The target was ribosomal RNA large subunit methyltransferase H 2 from Caldanaerobacter subterraneus subsp. tengcongensis.

Target sequence: MKIQIIAVGTIKENYIKDGIKFYLDKLKKIYDIEIVEIKEEEDPGTPASREKVLETEGERILYKIDRESFVIALAIEGKEVSTEEFASLVKKAFGMGYKKVVFVIGGSLGIWGKVKERADVNISFSKMTFPHQLTRLLLLEQIYYALL

Starting minibinder sequence: QRYGDMTPSQKELHDAREHYRLTKKAVAVMRRKFPGARTYRLAREELKFIKAELERLERKYPGQ

This is the structural model for those sequences.
Amino acid sequence: MKIQIIAVGTIKENYIKDGIKFYLDKLKKIYDIEIVEIKEEEDPGTPASREKVLETEGERILYKIDRESFVIALAIEGKEVSTEEFASLVKKAFGMGYKKVVFVIGGSLGIWGKVKERADVNISFSKMTFPHQLTRLLLLEQIYYALL
Amino acid sequence: QRYGDMTPSQKELHDAREHYRLTKKAVAVMRRKFPGARTYRLAREELKFIKAELERLERKYPGQ
Repeated sequence: MKIQIIAVGTIKENYIKDGIKFYLDKLKKIYDIEIVEIKEEEDPGTPASREKVLETEGERILYKIDRESFVIALAIEGKEVSTEEFASLVKKAFGMGYKKVVFVIGGSLGIWGKVKERADVNISFSKMTFPHQLTRLLLLEQIYYALL
Repeated sequence: QRYGDMTPSQKELHDAREHYRLTKKAVAVMRRKFPGARTYRLAREELKFIKAELERLERKYPGQ
């Protein structure tokens, strides 16, 4: 079983970098886990340009997803989950016999619709826009709680 | 006013204001939904420094 986090953009804030390293180091002792960073495109400011950004980022995300993966997208439109609900989902996914469980975090503009369609489950930690850098840290912490 | 039309100092202030606003919102959400999370505690503490940096920039560029 491999865990893959596909995330758009880089982490710029030191406290977030440090927190991510803390949980990743702990998880790597037991699980084959990786973070795959996707380049974040600049937002040109128009609705049409934003859709193109989403498509470009989304195509890069889809390219990284193996066909036989269980995919959990963190989308604002997804089912809002508690820590306990998230842990149950992760444990269920691990018990289903997939070779890989993939978590997807979009950039500042969100996640392309076709990525959400590919996902087996769409969830959210918050209905409001949540900073994607903090989402990555919170996700790693929640995975840690679910598995360790 | 569009971001591309801003001066460098206007962009710096705008970015600091947005960073504070978004982090403050995230801290509020985590306080309600993830109050025991280490991520919440780290962000709550960092929000103090984010606010102080915004206040510094507002003094540096008054009226912007």

All structures and effects on binding were computed, not measured.

## Mutant 1: Thr39 to Ile, Leu42 to Ile

Changing the binder's Thr39 to Ile and Leu42 to Ile amounted to a large predicted downgrade in binding from the starting design, which remained the reference (the best design so far). On the binder's second helix, Thr39 had packed against target Leu137 and Leu138 and hydrogen-bonded to Glu141 through both side chain and backbone, while Leu42 had met target Tyr15. The mutant could not be docked confidently. Isoleucine lacks threonine's hydroxyl, but either change could have contributed.

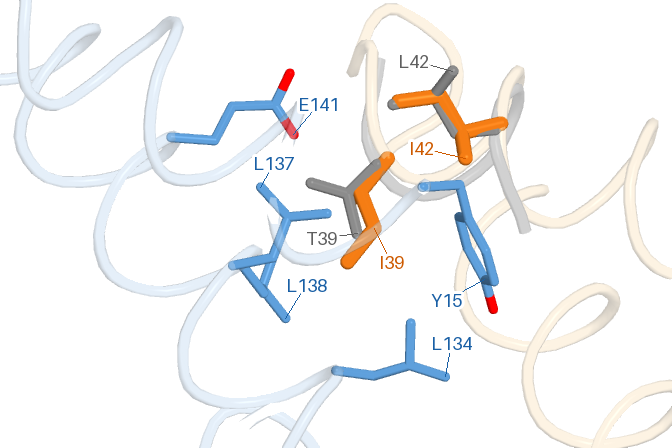
Thr39 to Ile and Leu42 to Ile, with old side chains gray, new ones orange, and target Tyr15, Leu137, Leu138 and Glu141 blue. Here and below, any dashes link polar atoms that lie close in one sampled model; some don't hold up in repeat predictions, and the text doesn't count them.

## Mutant 2: Leu22 to Phe, Ala37 to Ile

With Leu22 to Phe and Ala37 to Ile, predicted binding suffered. Both changes turned glancing contacts into packing: Phe22, on the first helix, against target Pro131, and Ile37, in the connecting loop, against target Glu141 and Tyr145. However, binder Lys33 stopped packing against target Glu80, so the added bulk may have shifted the fit. Neither change was kept.

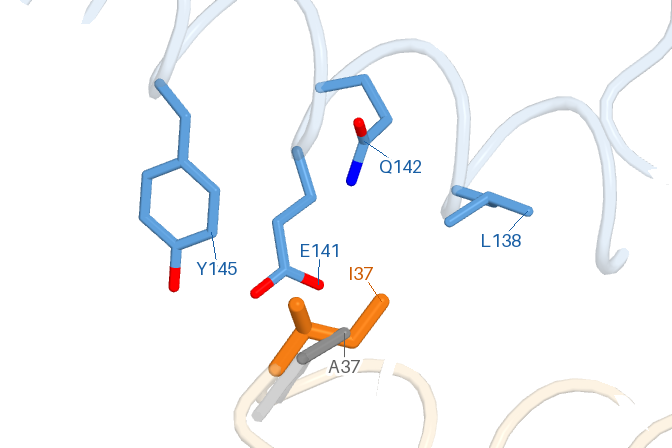
Ala37 to Ile beside target Glu141 and Tyr145.

## Mutant 3: His19 to Lys, Gly63 to Ala

Following His19 to Lys and Gly63 to Ala, modelled affinity roughly held, and the reference stayed. On the first helix, Lys19 still packed against target Glu13 and replaced histidine's hydrogen bond with a salt bridge. Binder Lys33 lost its hydrogen bond to the target's Phe125 backbone, perhaps offsetting any gain. Position 63 made no lasting contact either way.

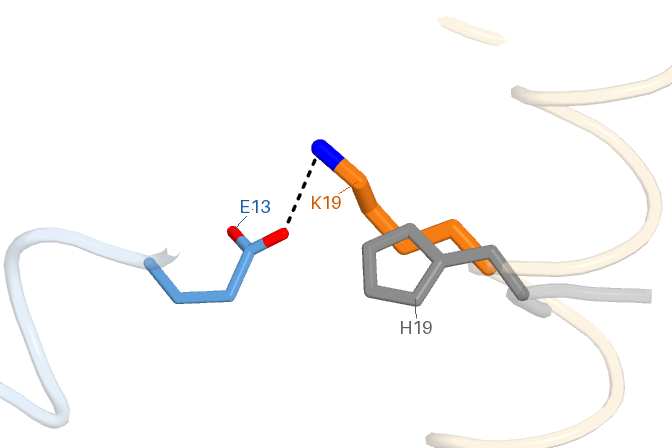
His19 to Lys beside target Glu13.

## Mutant 4: Phe34 to Ala

Predicted affinity after Phe34 to Ala stood far below that of the reference. From the binder's loop, the ring had rested against target Phe125, Leu138 and Gln142. Alanine's methyl group probably could not fill that largely hydrophobic patch, and no reliable complex emerged.

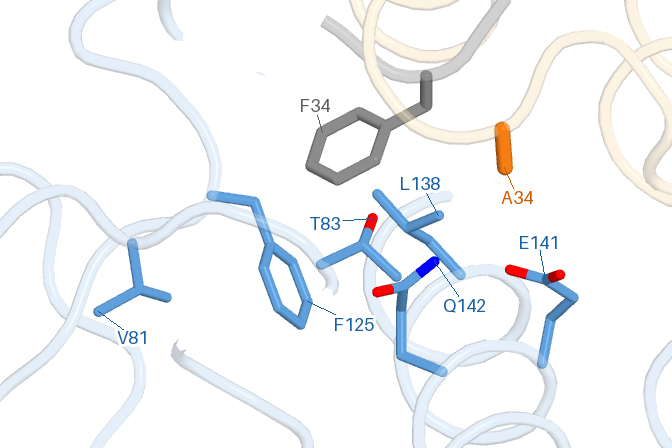
Phe34 to Ala among target Phe125, Leu138 and Gln142.

## Mutant 5: Glu46 to Asp

Changing Glu46 to Asp left a much weaker predicted binder with no dependable placement. On the second helix, Glu46 had packed against target Tyr15 despite the nearby negative charge of target Glu13. Aspartate keeps the charge on a shorter side chain, which may have positioned it poorly, though the contacts did not explain so large a loss.

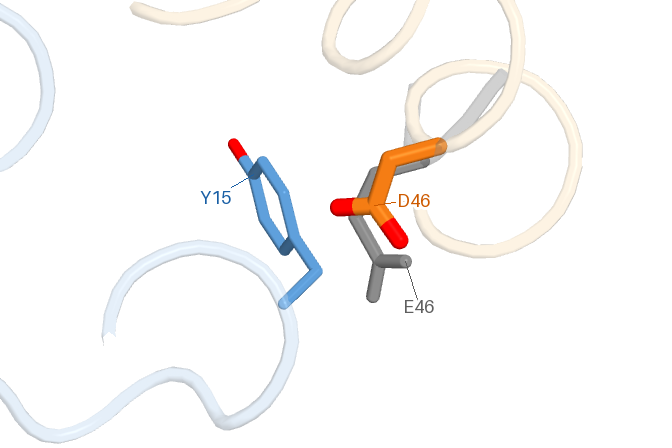
Glu46 to Asp beside target Tyr15.

## Mutant 6: Thr39 to Ala

Thr39 to Ala was a severe downgrade to computed binding and left the docking uncertain. Alanine cannot make threonine's side-chain hydrogen bond to target Glu141 and offers less surface to target Leu137 and Leu138. This single change suggested that the site needs threonine's combination of a hydroxyl and a methyl group.

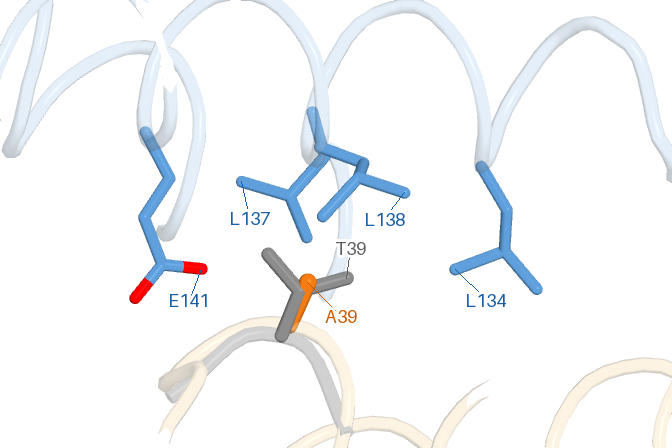
Thr39 to Ala near target Leu137, Leu138 and Glu141.

## Mutant 7: Met30 to Val

In the case of Met30 to Val, predicted binding suffered badly. Methionine had reached from the first helix to target Phe130. Valine is shorter, branches close to the backbone and is less suited to helices, any of which might explain why no convincing complex was found.

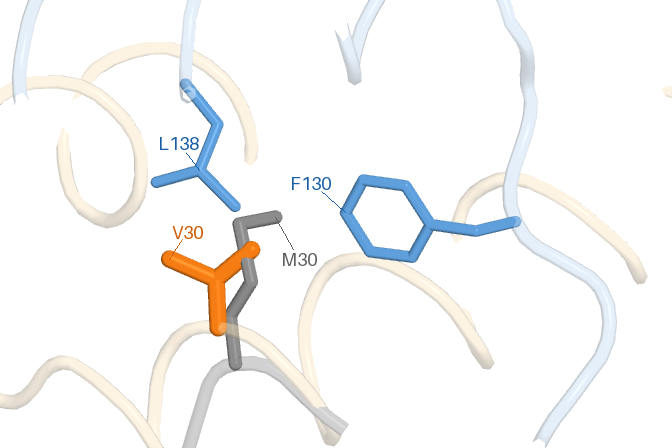
Met30 to Val near target Phe130 and Leu138.

## Mutant 8: Thr23 to Phe, Ala26 to Tyr, Glu46 to Asn

As a result of Thr23 to Phe, Ala26 to Tyr and Glu46 to Asn, expected affinity fell sharply. Thr23 had only grazed target Tyr15, Glu46 had packed against it, and Ala26 had sat against target Phe130 and Pro131. Two new rings on the first helix may have crowded the interface, but with three changes and no trustworthy placement, the cause stayed open.

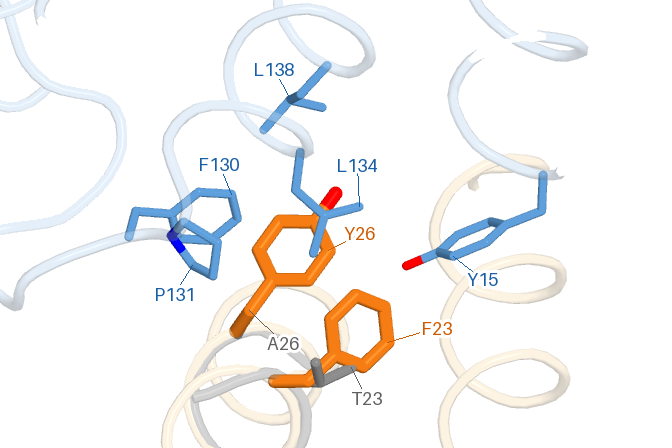
Ala26 to Tyr and Thr23 to Phe, overlaid on the reference pose, near target Tyr15, Phe130 and Pro131.

## Mutant 9: Lys25 to Gly

Modelled affinity after Lys25 to Gly stood above that of the reference. On the first helix, lysine had only brushed target Met128, and glycine made no steady contact. The contacts did not explain the gain, and glycine usually destabilizes helices. This mutant became the reference.

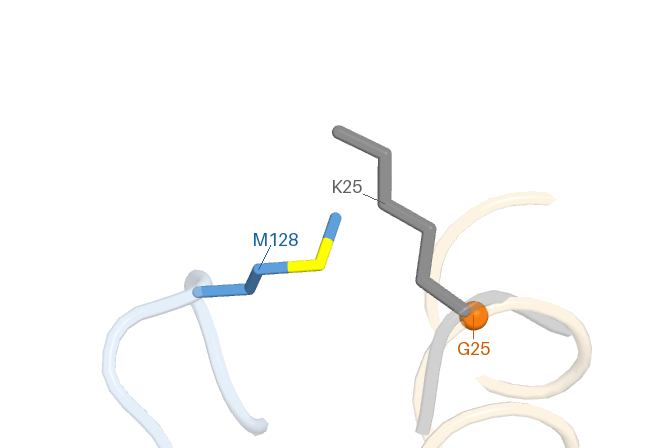
Lys25 to Gly beside target Met128.

## Mutant 10: Lys33 to Tyr

Switching Lys33 to Tyr gave a far weaker predicted binder whose position was unresolved. At the end of the first helix, lysine had packed and formed a salt bridge with target Glu80, and had hydrogen-bonded to the target's Phe125 backbone. A rigid, uncharged ring presumably could not fill those roles.

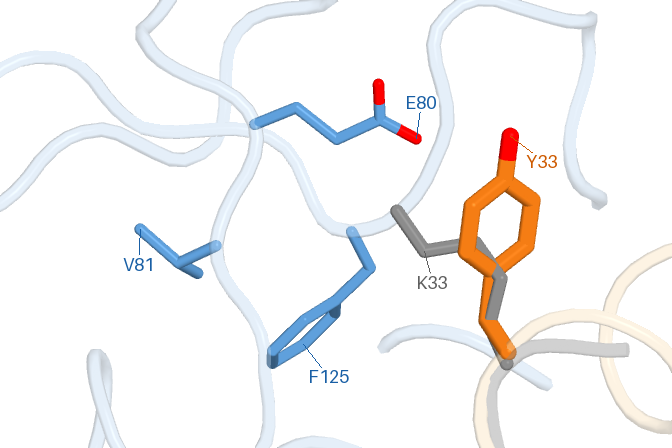
Lys33 to Tyr, overlaid on the reference pose, near target Glu80, Val81 and Phe125.

## Mutant 11: Arg32 to Ala, Ala43 to Lys

Together, Arg32 to Ala and Ala43 to Lys were a major predicted downgrade, with no reliable docking. Arg32 had scarcely reached target Met128, whereas Ala43, on the second helix, had packed against target Leu134. Forcing a long, charged side chain against that leucine seemed the likelier problem, although neither change was tested alone.

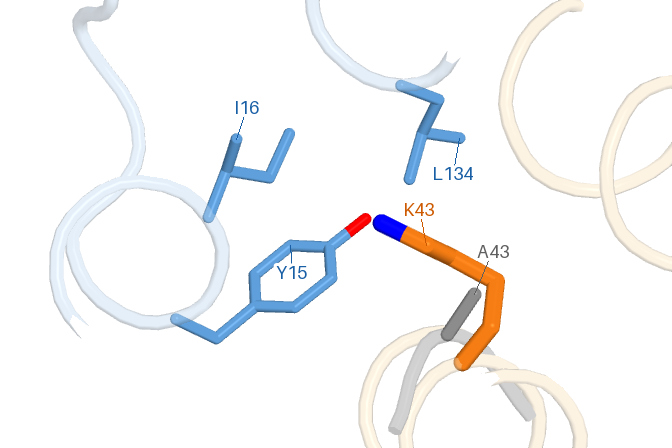
Ala43 to Lys, overlaid on the reference pose, near target Tyr15, Ile16 and Leu134.

## Mutant 12: Lys33 to Arg, Phe34 to His

With Lys33 to Arg and Phe34 to His, computed binding deteriorated greatly, and the complex became uncertain. Arginine kept the charge that had paired with target Glu80, but in a broader group. Histidine offered a smaller, more polar ring for target Phe125 and Leu138. Either difference might have spoiled the fit.

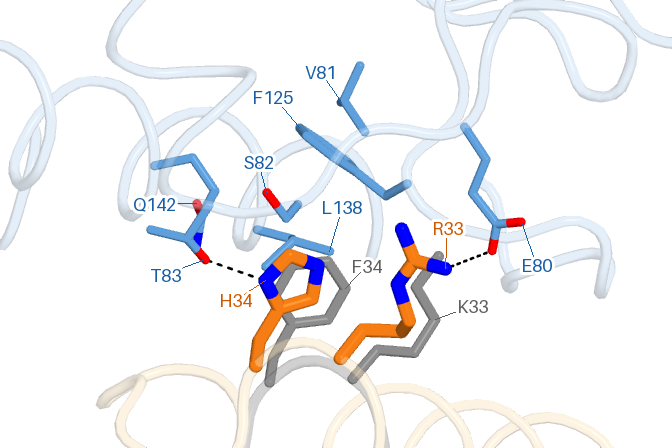
Lys33 to Arg and Phe34 to His near target Glu80, Phe125, Leu138 and Gln142.

## Mutant 13: His14 to Tyr, Arg38 to Leu

As a result of His14 to Tyr and Arg38 to Leu, predicted affinity increased, and both entered the reference. Early in the second helix, Arg38 had packed against target Phe22. Leucine reached both Phe22 and Tyr23 and kept the backbone hydrogen bond to target Glu141. A hydrophobic side chain plausibly suited those rings better. Position 14 had no steady target contact, but its contribution was not isolated.

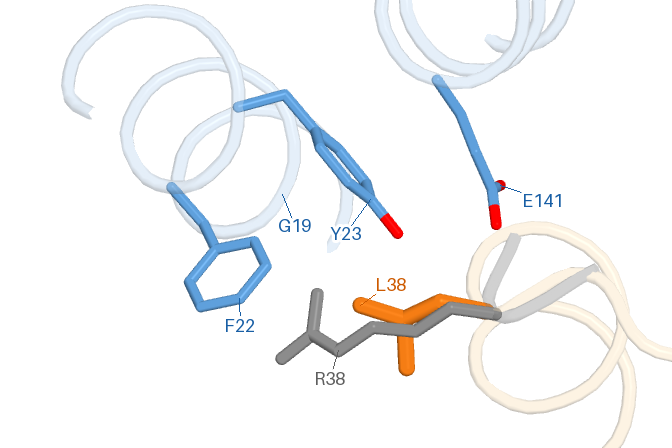
Arg38 to Leu beside target Phe22, Tyr23 and Glu141.

## Mutant 14: Arg2 to Tyr, Glu46 to Asn

Expected affinity after Arg2 to Tyr and Glu46 to Asn stood about level with the reference, so this mutant was set aside. Arg2 had skimmed target Pro44, whereas Tyr2 packed against target Gly45 and Thr46. Binder Gly4, Lys11 and Leu22 gained contacts with target Pro44, Glu42 and Thr129, respectively, while Ala26 lost target Pro131. Asn46 still packed against target Tyr15, so shortness alone seemed not to explain the aspartate result, although Tyr2 may have masked a cost.

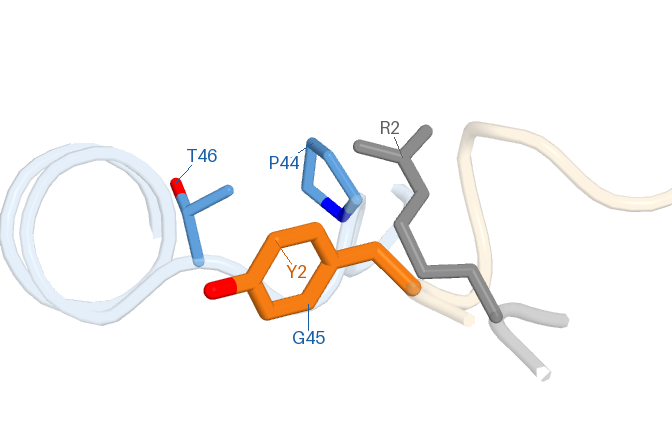
Arg2 to Tyr beside target Pro44, Gly45 and Thr46.

## Mutant 15: Arg2 to Tyr, Tyr14 to His, Lys48 to Pro

Combining Arg2 to Tyr, Tyr14 to His and Lys48 to Pro produced a stronger predicted binder, which became the reference. Tyr2 again met target Gly45 and Thr46, and the backbones of binder Tyr3 and Gly4 hydrogen-bonded to that of target Pro44. Leu22 gained packing against target Thr129. Meanwhile, His19 lost its hydrogen bond to target Glu13, and Ala26 and Lys33 stopped packing against target Pro131 and Glu80, respectively.

Securing the binder's N-terminus on this target loop may have helped. Positions 14 and 48 made no steady target contact, but proline can bend a helix, so Tyr2 could not take sole credit.

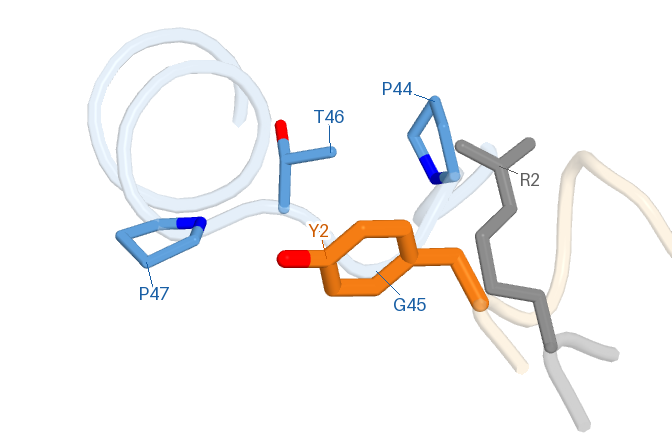
Arg2 to Tyr alongside target Pro44, Gly45, Thr46 and Pro47.

## Mutant 16: His19 to Asn

His19 to Asn represented a steep downgrade to modelled binding, with no convincing placement. Histidine had still packed against target Glu13. Since lysine had been tolerated in an earlier reference, asparagine perhaps lacked the reach or the capacity for positive charge that suits this glutamate.

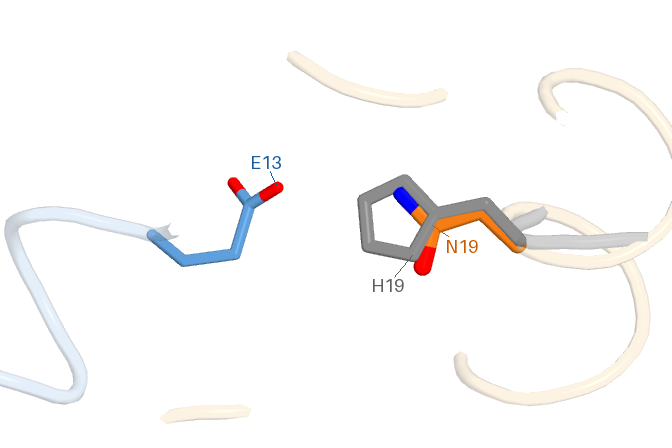
His19 to Asn, overlaid on the reference pose, beside target Glu13.

## Mutant 17: Thr39 to Tyr, Glu46 to Lys

With Thr39 to Tyr and Glu46 to Lys, predicted binding suffered heavily, and the binder could not be placed reliably. Lysine might have relieved repulsion from target Glu13, but tyrosine was probably too large for threonine's place against target Leu137, Leu138 and Glu141. That reading fitted the other losses at position 39 and left lysine's own effect unknown.

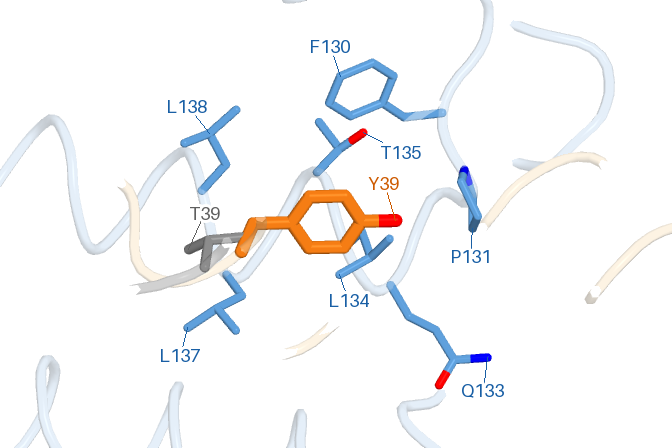
Thr39 to Tyr, overlaid on the reference pose, among target Leu134, Leu137 and Leu138.

## Mutant 18: Leu42 to Val

After Leu42 to Val, computed affinity roughly held, and the reference kept leucine. Valine still packed against target Tyr15, so a smaller hydrophobic side chain apparently sufficed. This tolerance pointed to Thr39 to Ile as the likelier cause of the first mutant's loss.

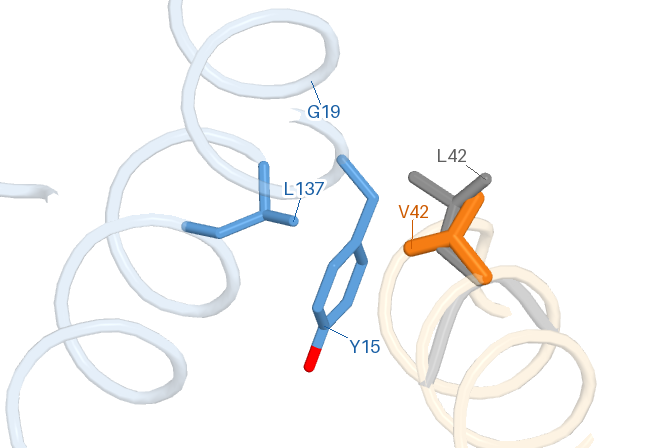
Leu42 to Val near target Tyr15, Gly19 and Leu137.

## What the predictions favor

Mutant 15 ranked best, with predicted binding far above that of the start. It carried Arg2 to Tyr, Lys25 to Gly, Arg38 to Leu and Lys48 to Pro.

Final sequence: QYYGDMTPSQKELHDAREHYRLTKGAVAVMRRKFPGALTYRLAREELPFIKAELERLERKYPGQ

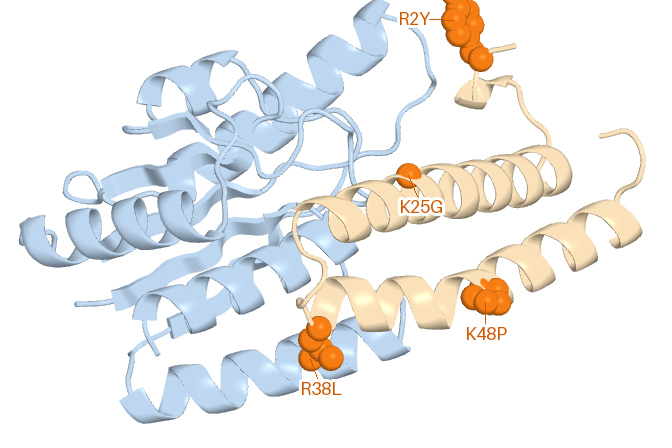
The final complex, with the target pale blue, the binder pale orange and side chains that differ from the start as orange spheres.

The predictions favor a closely fitted hydrophobic center: the long Met30 against target Phe130, the aromatic Phe34 against target Phe125 and Leu138, and the compact Thr39, whose hydroxyl reaches target Glu141. Around it, they favor Lys33 for target Glu80, histidine or lysine at 19 for target Glu13, and leucine or valine at 42 for target Tyr15. That tyrosine also accepts glutamate, and possibly asparagine, at binder position 46. Leu38 on the target's aromatic pair, Tyr2 on its loop and small residues at 26 and 43 look useful, though that evidence came from combined changes. Gly25 is favored for reasons the contacts do not reveal.

The predictions argue against shrinking binder Met30 or Phe34, replacing Thr39, or introducing Tyr33, Asn19 or Asp46. They also caution against adding bulk simply to gain contacts.